# Minibinder design against a DUF4158 domain-containing protein

The target is a DUF4158 domain-containing protein from the Bacillus cereus group.

Target sequence: MTSIERTAYPRFKQNLTRKELNEIYTVTYEENQFAHRVARGTIPVFSLLVMLKSFQRLGYFPRPKDIPSVVIHHIRSSLRISNETEPNFRTKSIYRHQKVIREHLQVLPFGKDALHVATNAIYKASQVMDNPADLINVSIEELIKERYELPAFS

Starting binder sequence: DEEEEEEELASEFFAGLFQEYQESVENGEDDITAMISVLARYAAKAKKNGLDELASVFKKMYKVAKKSQ

Folding the sequences together gives this model.
């Protein structure tokens, strides 16, 4: 068993099936209403929903380049918008949208309290665990349990 | 603002450690050797950037990894 197979850190699944796309990434009526309350215009609403559906799966906001094109295409189809419409993640409002998404899903931001939770979990687990990858997994699992946003790269 | 930047940097280092570790193992490095190398670098990086709590935990993990070697 490789270290990669032992990781608890959520990632986008490779080779998503149509069934998985439908079950995970279809925008619900409630989600669409939420997005329209927060953002205005087709591109801002689309971009927000891509972030929302990604965050629901991952527990963090992924870099735009790491979002599979099939996920973006599925959300676009779910919203019945033009095939040429692309999300825009380089707007001034992106941080406000992320904050509102976290609040909507009742997730606490990765800040000082989250860092303390993660480091404390590692310290405790290190007394009995002898694999550092498992220590990382313990910290990720504790963050999820305490409803914190997971650490993310930019 | 300073606290927010520190928190963002801590998040980036925590995630970066995992990503570099995965990349090293995928490139054929021994699991424990890769982890020791990445932890040493990220502990130093955290210390240099004033993230003392994070540096301390990375050092603790480093010691765990060394004992497993």
């Amino acid at each position: 068993m490789t270290s990669i197979e032992r990781t608890a850190y959520p990632r986008f699944k490779q080779n998503l099936t149509r069934k998985e796309l439908n079950e995970i990434y279809t925008v619900t009526y409630e989600e669409n209403q939420f997005a329209h309350r927060v953002a205005r215009g087709t591109i801002p609403v689309f971009s927000l929903l891509v972030m929302l559906k990604s965050f629901q799966r991952l527990g963090y906001f992924p870099r735009p380049k790491d979002i599979p094109s099939v996920v973006i295409h599925h959300i676009r189809s779910s919203l019945r918008i033009s095939n040429e419409t692309e999300p825009n993640f380089r707007t001034k409002s992106i941080y406000r949208h992320q904050k509102v998404i976290r609040e909507h899903l009742q997730v606490l931001p990765f800040g000082k309290d989250a860092l303390h939770v993660a480091t404390n979990a590692i310290y405790k687990a290190s007394q009995v665990m002898d694999n550092p990858a498992d220590l990382i997994n313990v910290s990720i699992e504790e963050l999820i349990k305490e409803r914190y946003e997971l650490p993310a790269f930019s | 603002d300073e606290e927010e930047e520190e928190e963002e940097l801590a998040s980036e280092f925590f995630a970066g450690l995992f990503q570099e570790y995965q990349e090293s193992v995928e490139n054929g490095e021994d699991d424990i050797t890769a982890m020791i190398s990445v932890l040493a670098r990220y502990a130093a990086k955290a210390k240099k950037n004033g993230l003392d709590e994070l540096a301390s935990v990375f050092k603790k993990m480093y010691k765990v990894a060394k004992k497993s070697q």

All structures and outcomes here come from computation, and none is a measurement of binding.

## 1. Trial A10G/A15M/A65G

A10G/A15M/A65G is expected to hurt binding badly relative to the starting design, which remains the baseline. In the binder's first helix, A10 grazes target F110 and L115, and A15 rests against target A152 and F153. A65, in the third helix, meets target P132. The variant cannot be placed reliably on the target. The glycines may loosen their helices and methionine may crowd its site, but these effects cannot be separated.

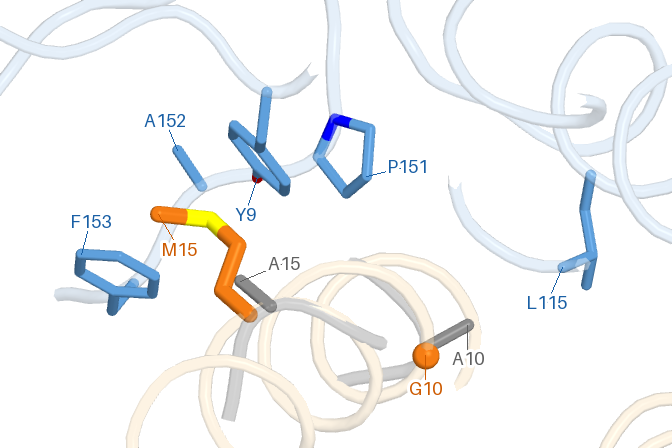
A15M and A10G, laid onto the earlier pose near target L115, A152 and F153, with old side chains gray, new ones orange and target residues blue. Each close-up shows one of several predicted models, with close polar atoms joined by dashes; some don't hold up in repeat predictions, and the text doesn't count them.

## 2. Trial F18T/V25L/M61Q

Predicted binding is sharply reduced by F18T/V25L/M61Q. Binder F18 normally lies against target T7, Y9 and I136, and binder M61 against target I122, L135 and I136, while binder V25 only brushes target S3. No dependable complex emerges. Making both F18 and M61 more polar plausibly weakens the hydrophobic contact around target I136.

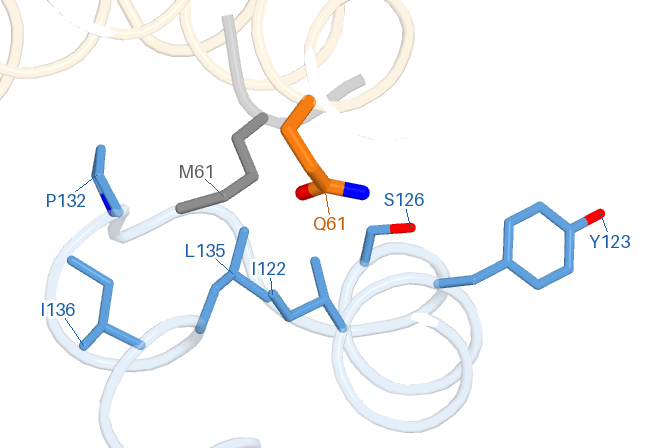
M61Q beside target I122, L135 and I136.

## 3. Trial F18Y/D31N/E53Y

F18Y/D31N/E53Y is predicted to bind more weakly than the baseline. Binder Y18 keeps target Y9 but loses T7 and I136. In the second helix, neutral N31 gives up the salt bridge that D31 makes with target R6. In the third, Y53 leans on target T119 without the glutamate's hydrogen bonds to H116 and T119. Each change costs an interaction, so any could contribute.

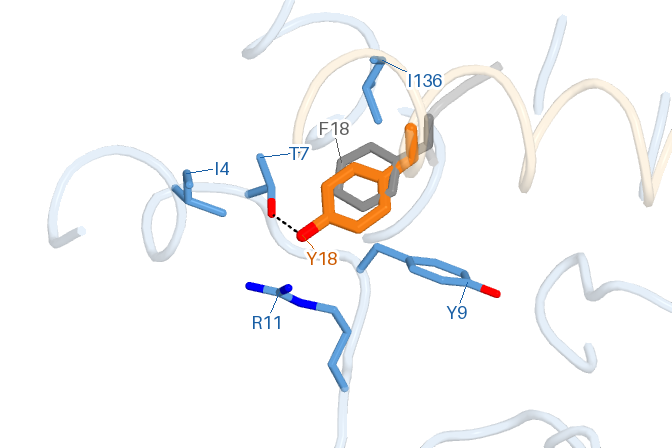
F18Y near target T7, Y9 and I136.

## 4. Trial F14K/Q19E/D31T

F14K/Q19E/D31T is predicted to be very harmful. In the baseline, binder F14 sits against target I122 and P151, binder Q19 touches target F153, and binder D31 pairs with target R6. The variant's binding position is uncertain. Charges at nonpolar contacts and removal of the salt bridge are all possible causes.

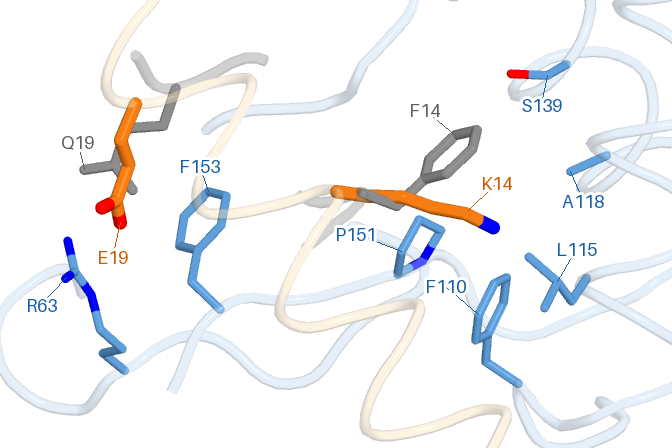
F14K and Q19E, laid onto the earlier pose near target F110, P151 and F153.

## 5. Trial A10H

On its own, A10H is expected to hurt greatly. The binder's alanine makes only light contact with target F110 and L115, yet histidine leaves the model without a trustworthy complex. A larger, more polar ring probably fits poorly beside these hydrophobic residues. A light contact does not necessarily mean there is room to grow.

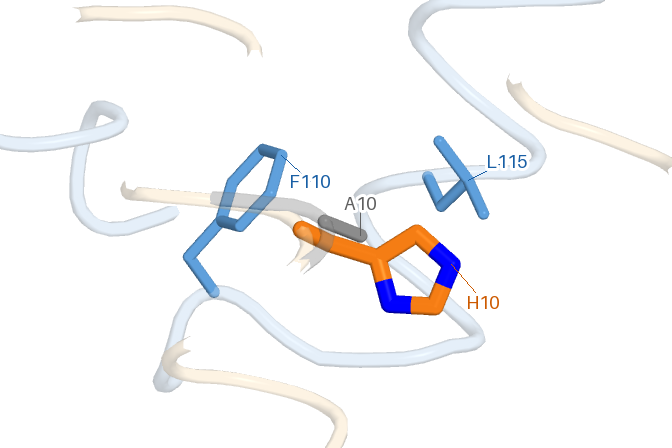
A10H beside target F110 and L115.

## 6. Trial Q22L

With Q22L, predicted binding is essentially unchanged, and the baseline stays. Binder Q22, late in the first helix, skims target I4 and R11, whereas leucine skims only R11. The added hydrophobic surface apparently finds little to cover.

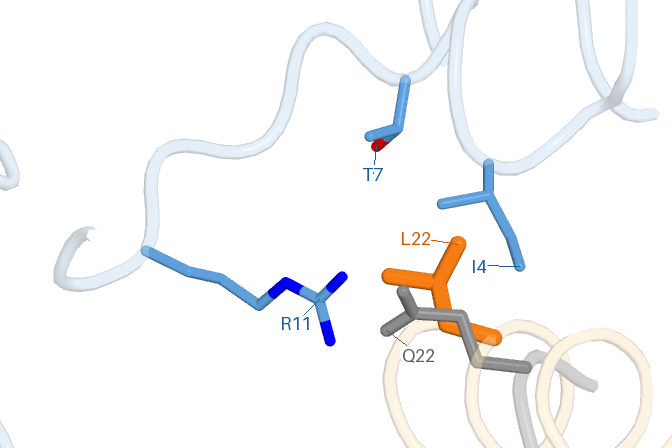
Q22L near target I4, T7 and R11.

## 7. Trial F14H

F14H is predicted to bind far more weakly. It replaces the binder's phenyl ring against target I122 and P151 with a polar imidazole, and no reliable arrangement is found. Histidine is also aromatic, so a ring alone is insufficient. The likely problem is burying its nitrogens among nonpolar side chains.

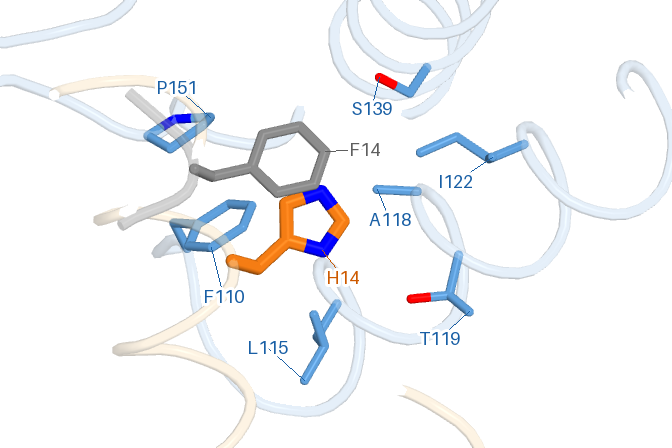
F14H among target F110, I122 and P151.

## 8. Trial F14V/G16S/V64M

Predicted binding falls steeply with F14V/G16S/V64M. The baseline has binder F14 against target I122 and P151, binder G16 at the edge of target F153, and binder V64 against target D130 and L135. The variant has no well-defined placement. Valine may be too short at 14 or methionine too long at 64, though neither is isolated here.

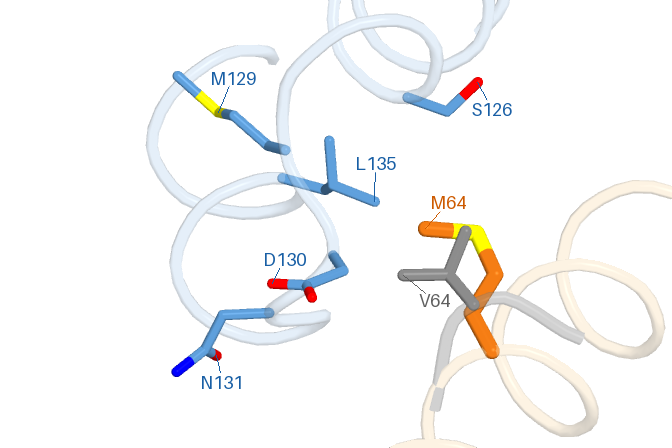
V64M near target D130 and L135.

## 9. Trial E7K

E7K is expected to do substantial harm. Binder E7, early in the first helix, lies along target G111 and K112 and hydrogen bonds to the K112 backbone. With lysine, the complex is no longer predicted convincingly. Its side chain cannot accept a hydrogen bond, and its positive charge may be unwelcome near K112.

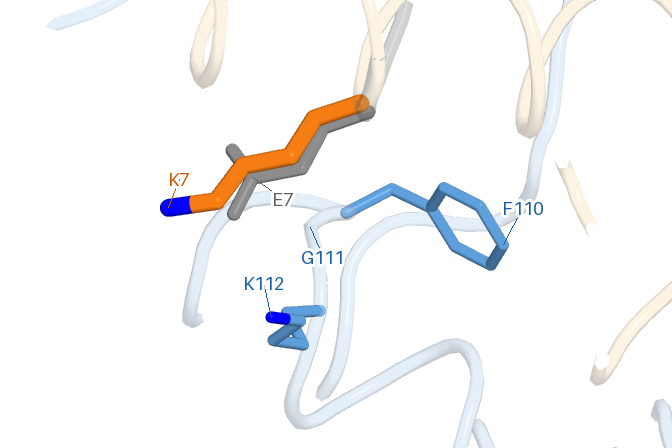
E7K beside target F110, G111 and K112.

## 10. Trial V57Q

V57Q greatly reduces predicted binding. Binder V57, in the third helix, nestles against T119, I122 and Y123 on a target helix. The glutamine variant finds no clear binding mode. This suggests that the patch suits a compact nonpolar group better than a longer side chain whose amide needs hydrogen-bond partners.

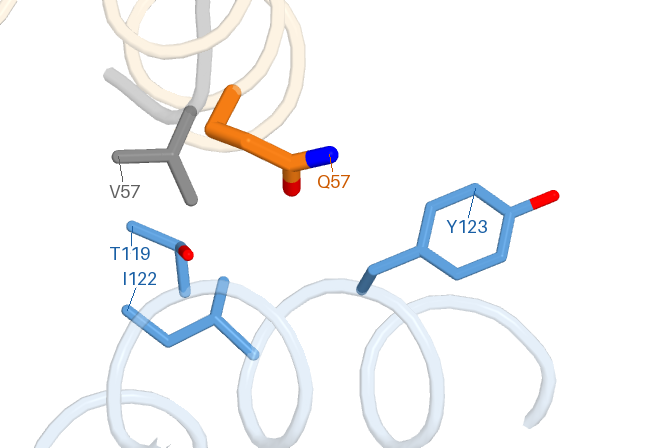
V57Q against target T119, I122 and Y123.

## 11. Trial V64Y

The single change V64Y is predicted to be strongly harmful. Binder V64 fits against target D130 and L135, where a loop leads into a helix, and tyrosine leaves the binder's placement unresolved. Crowding is a reasonable inference, and it would also fit the methionine variant in trial 8.

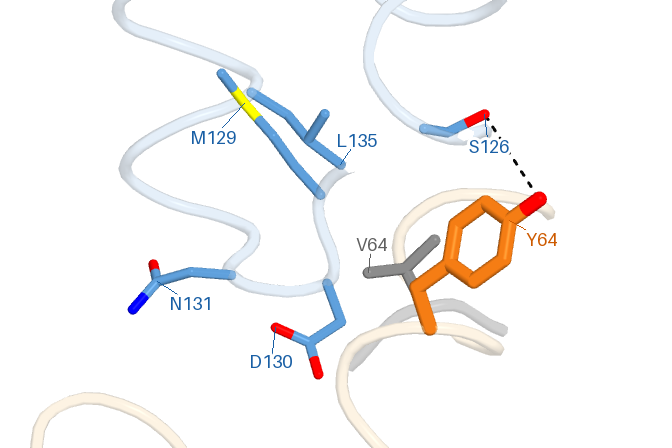
V64Y near target M129, D130 and L135.

## 12. Trial A15D

A15D is predicted to bind much more weakly. The methyl group of binder A15 faces target A152 and F153, and the aspartate variant yields no credible complex. A carboxylate there may be shielded from water without a partner. Together with the methionine in trial 1, this also suggests limited space.

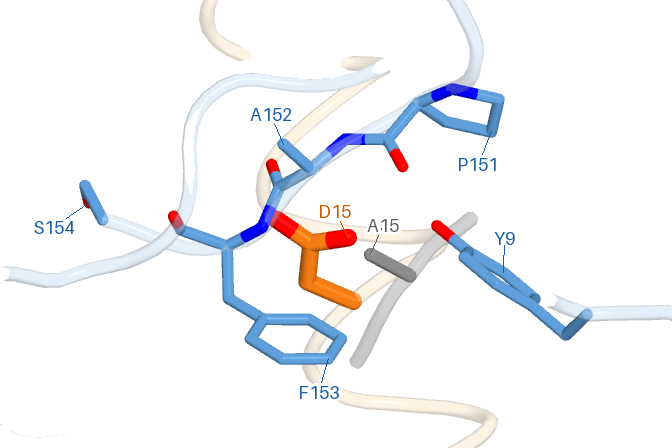
A15D, laid onto the earlier pose near target P151, A152 and F153.

## 13. Trial Q19F

Predicted binding is greatly improved by Q19F, which becomes the baseline. Binder Q19 touches target F153, while phenylalanine keeps that contact and reaches target Y9 and R11 as well. The ring seems to connect the two ends of the target sequence, offering a broad face to both aromatic residues and the arginine. Nearby, binder A15 shifts from target F153 to P151, and binder E26 loses target I4.

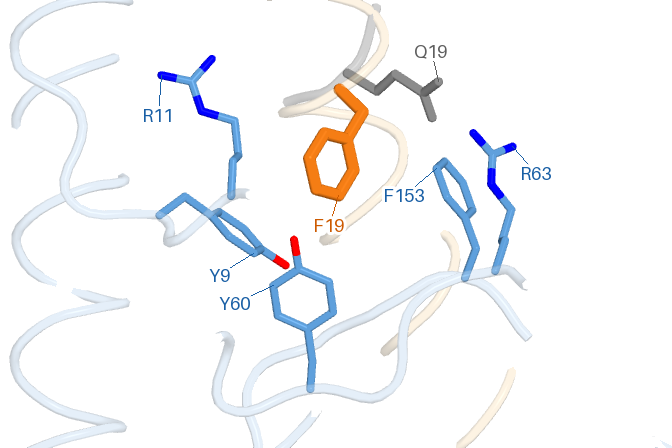
Q19F among target Y9, R11 and F153.

## 14. Trial L39A/S56G/V57K

Against the Q19F baseline, L39A/S56G/V57K is expected to hurt severely. Binder L39 only grazes target P132, but binder S56 and V57 make backbone hydrogen bonds with target Y123, and V57 also covers T119, I122 and Y123. The variant cannot be positioned with any certainty. Lysine at 57 is a likely contributor, given the glutamine result, although the other changes could destabilize the binder's helices.

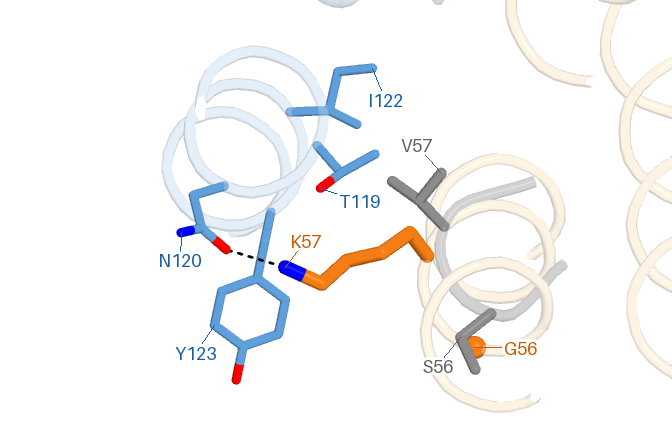
V57K and S56G near target T119, I122 and Y123.

## 15. Trial E8I/F14H/M61F

E8I/F14H/M61F is predicted to bind far more weakly than the baseline. Binder E8 has no persistent target contact, F14 meets target A118, I122 and P151, and M61 meets target I122, P132, L135 and I136. No reliable complex results. F14H was very harmful alone in trial 7, so this says little about the other changes except that they do not rescue it.

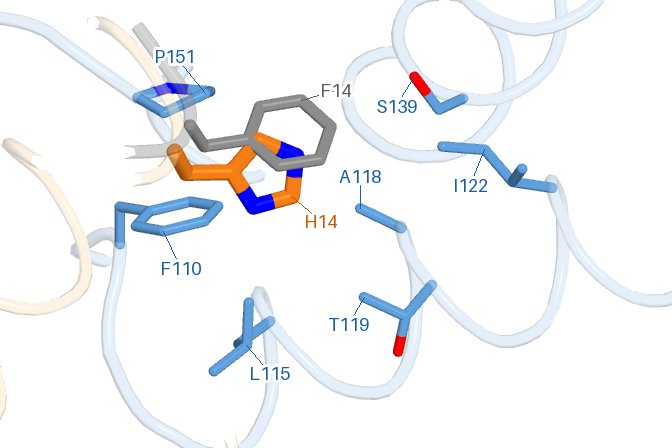
F14H near target A118, I122 and P151.

## 16. Trial E7N/F14L/K67R

E7N/F14L/K67R is expected to help, and all three changes join Q19F in the baseline. Binder L14 keeps target P151 and trades A118 and I122 for F110. Binder N7 stays against target G111 and K112, here without the backbone hydrogen bond. Binder R67 brushes target S126 and M129, where lysine had no lasting contact.

The first helix also settles differently. Binder A10 gains target L115, A15 moves from P151 back to F153, and F18 exchanges T7 for I140. Binder D31 loses a hydrogen bond to target S3. No single change can take the credit, but position 14 evidently need not be aromatic. Leucine may supply the nonpolar reach that valine, histidine and lysine lack.

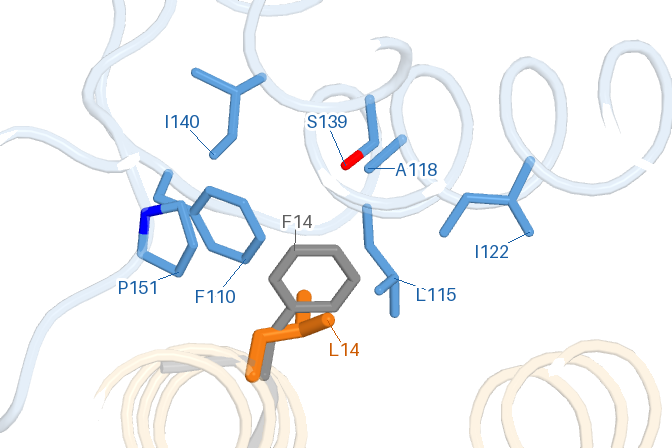
F14L among target F110, I122 and P151.

## 17. Trial A65S

A65S is predicted to be harmless but of no benefit, and is not carried forward. Binder A65 rests on target P132, and serine makes a fainter contact there. This position near the end of the third helix appears to tolerate a small polar group.

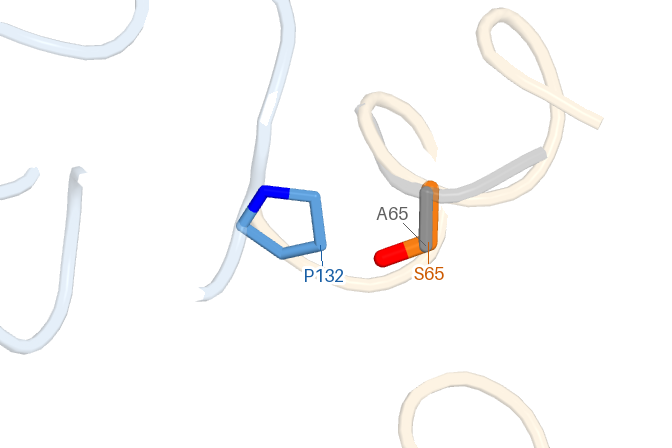
A65S beside target P132.

## 18. Trial A15G/Q22D/S68Q

A15G/Q22D/S68Q is predicted to bind more tightly and becomes the baseline. In the previous baseline, binder Q22 hydrogen bonds to target T7 and R11. D22 instead lies against R6 and T7 and bonds to both the side chain and backbone of T7. Binder G15 replaces alanine's firmer contacts with light ones to target Y9, P151, A152 and F153. Binder Q68 keeps serine's hydrogen bond to the target D130 backbone and adds side-chain contact.

Elsewhere, binder E23 and E26 gain salt bridges to target R11 and R6 respectively, and binder Y21 bonds to the target E5 backbone. Binder N7, A10 and F19 lose packing against target K112, L115 and Y9 respectively. A better match to the target's arginine-bearing N-terminal loop may explain the gain, but the changes are not tested separately.

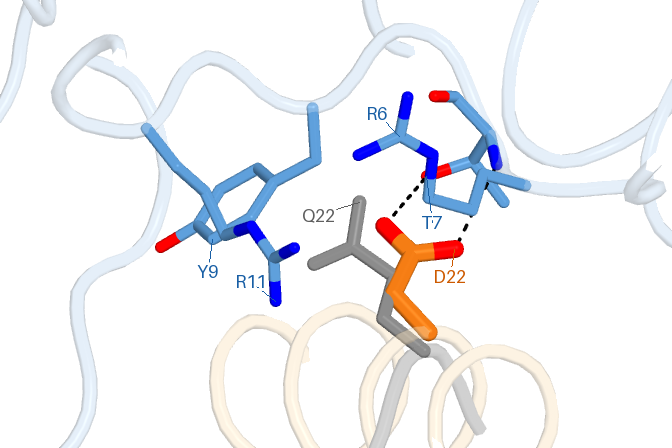
Q22D beside target R6, T7 and R11.

## 19. Trial F19Y/E26R/K60A

Predicted binding is reduced with F19Y/E26R/K60A, so the baseline stands. Binder Y19 retains target R11 and F153 and adds a hydrogen bond to R63. Binder R26 trades glutamate's salt bridges with target R6 and R11 for one with E5, and brings positive charge close to R11. Binder A60 keeps target Y123 but loses S126.

Binder D31 regains its salt bridge to target R6 and A10 regains L115, but binder N7 and Y21 lose their hydrogen bonds to the target backbone, and D22 loses R6. The charge reversal is a plausible cause, though the shortened lysine or the tyrosine could also contribute.

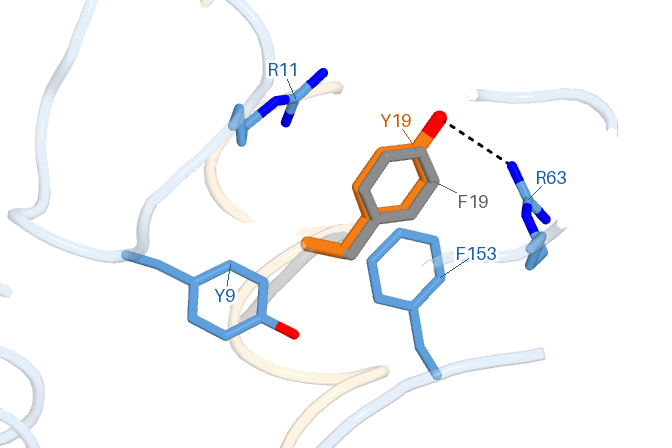
F19Y near target R11, R63 and F153.

## What the predictions favor

The best design is that of trial 18, carrying E7N/F14L/A15G/Q19F/Q22D/K67R/S68Q. It has a confidently modelled interface and is predicted to bind far more tightly than the starting design.

Final binder sequence: DEEEEENELASEFLGGLFFEYDESVENGEDDITAMISVLARYAAKAKKNGLDELASVFKKMYKVAKRQQ

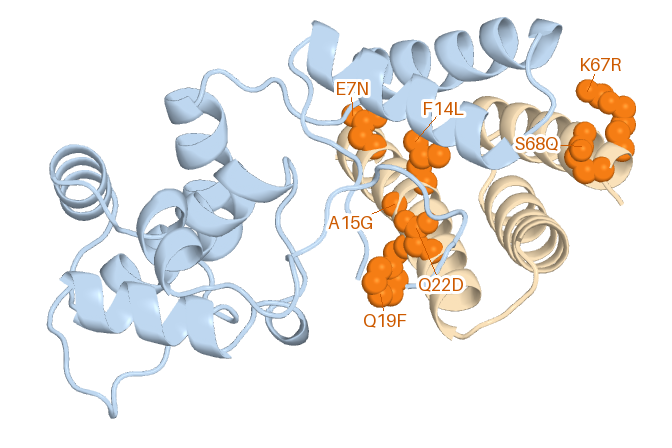
The final complex, with the target pale blue, the binder pale orange and side chains that differ from the start as orange spheres.

The predictions favor a hydrophobic center built from the binder's first and third helices. Leucine or phenylalanine at 14 meets target P151, F18 covers target Y9, I136 and I140, and V57 and M61 cover the surface around target I122. Binder M35 adds contact with target P132, A133 and I136. Phenylalanine at 19, against target R11 and F153, is the only change predicted to help on its own.

Small side chains suit the neighboring sites: alanine at binder 10, alanine or glycine at 15, valine at 64, and alanine or serine at 65.

At the edges, the models favor polar partners. Binder D22 hydrogen bonds to target T7, while E23 and E26 pair with target R11 and R6. Binder N7, S11 and Q68 bond to the backbone of target K112, A152 and D130 respectively, and E53 bonds to target H116 and T119. Support for these comes from modelled contacts and combined changes, so their individual value is less certain.

The clearest things to avoid, each predicted to be very harmful alone, are lysine at binder 7, histidine at 10 or 14, aspartate at 15, glutamine at 57 and tyrosine at 64. Combined changes also argue, more tentatively, against polar replacements at 18 and 61 and a positive charge at 26.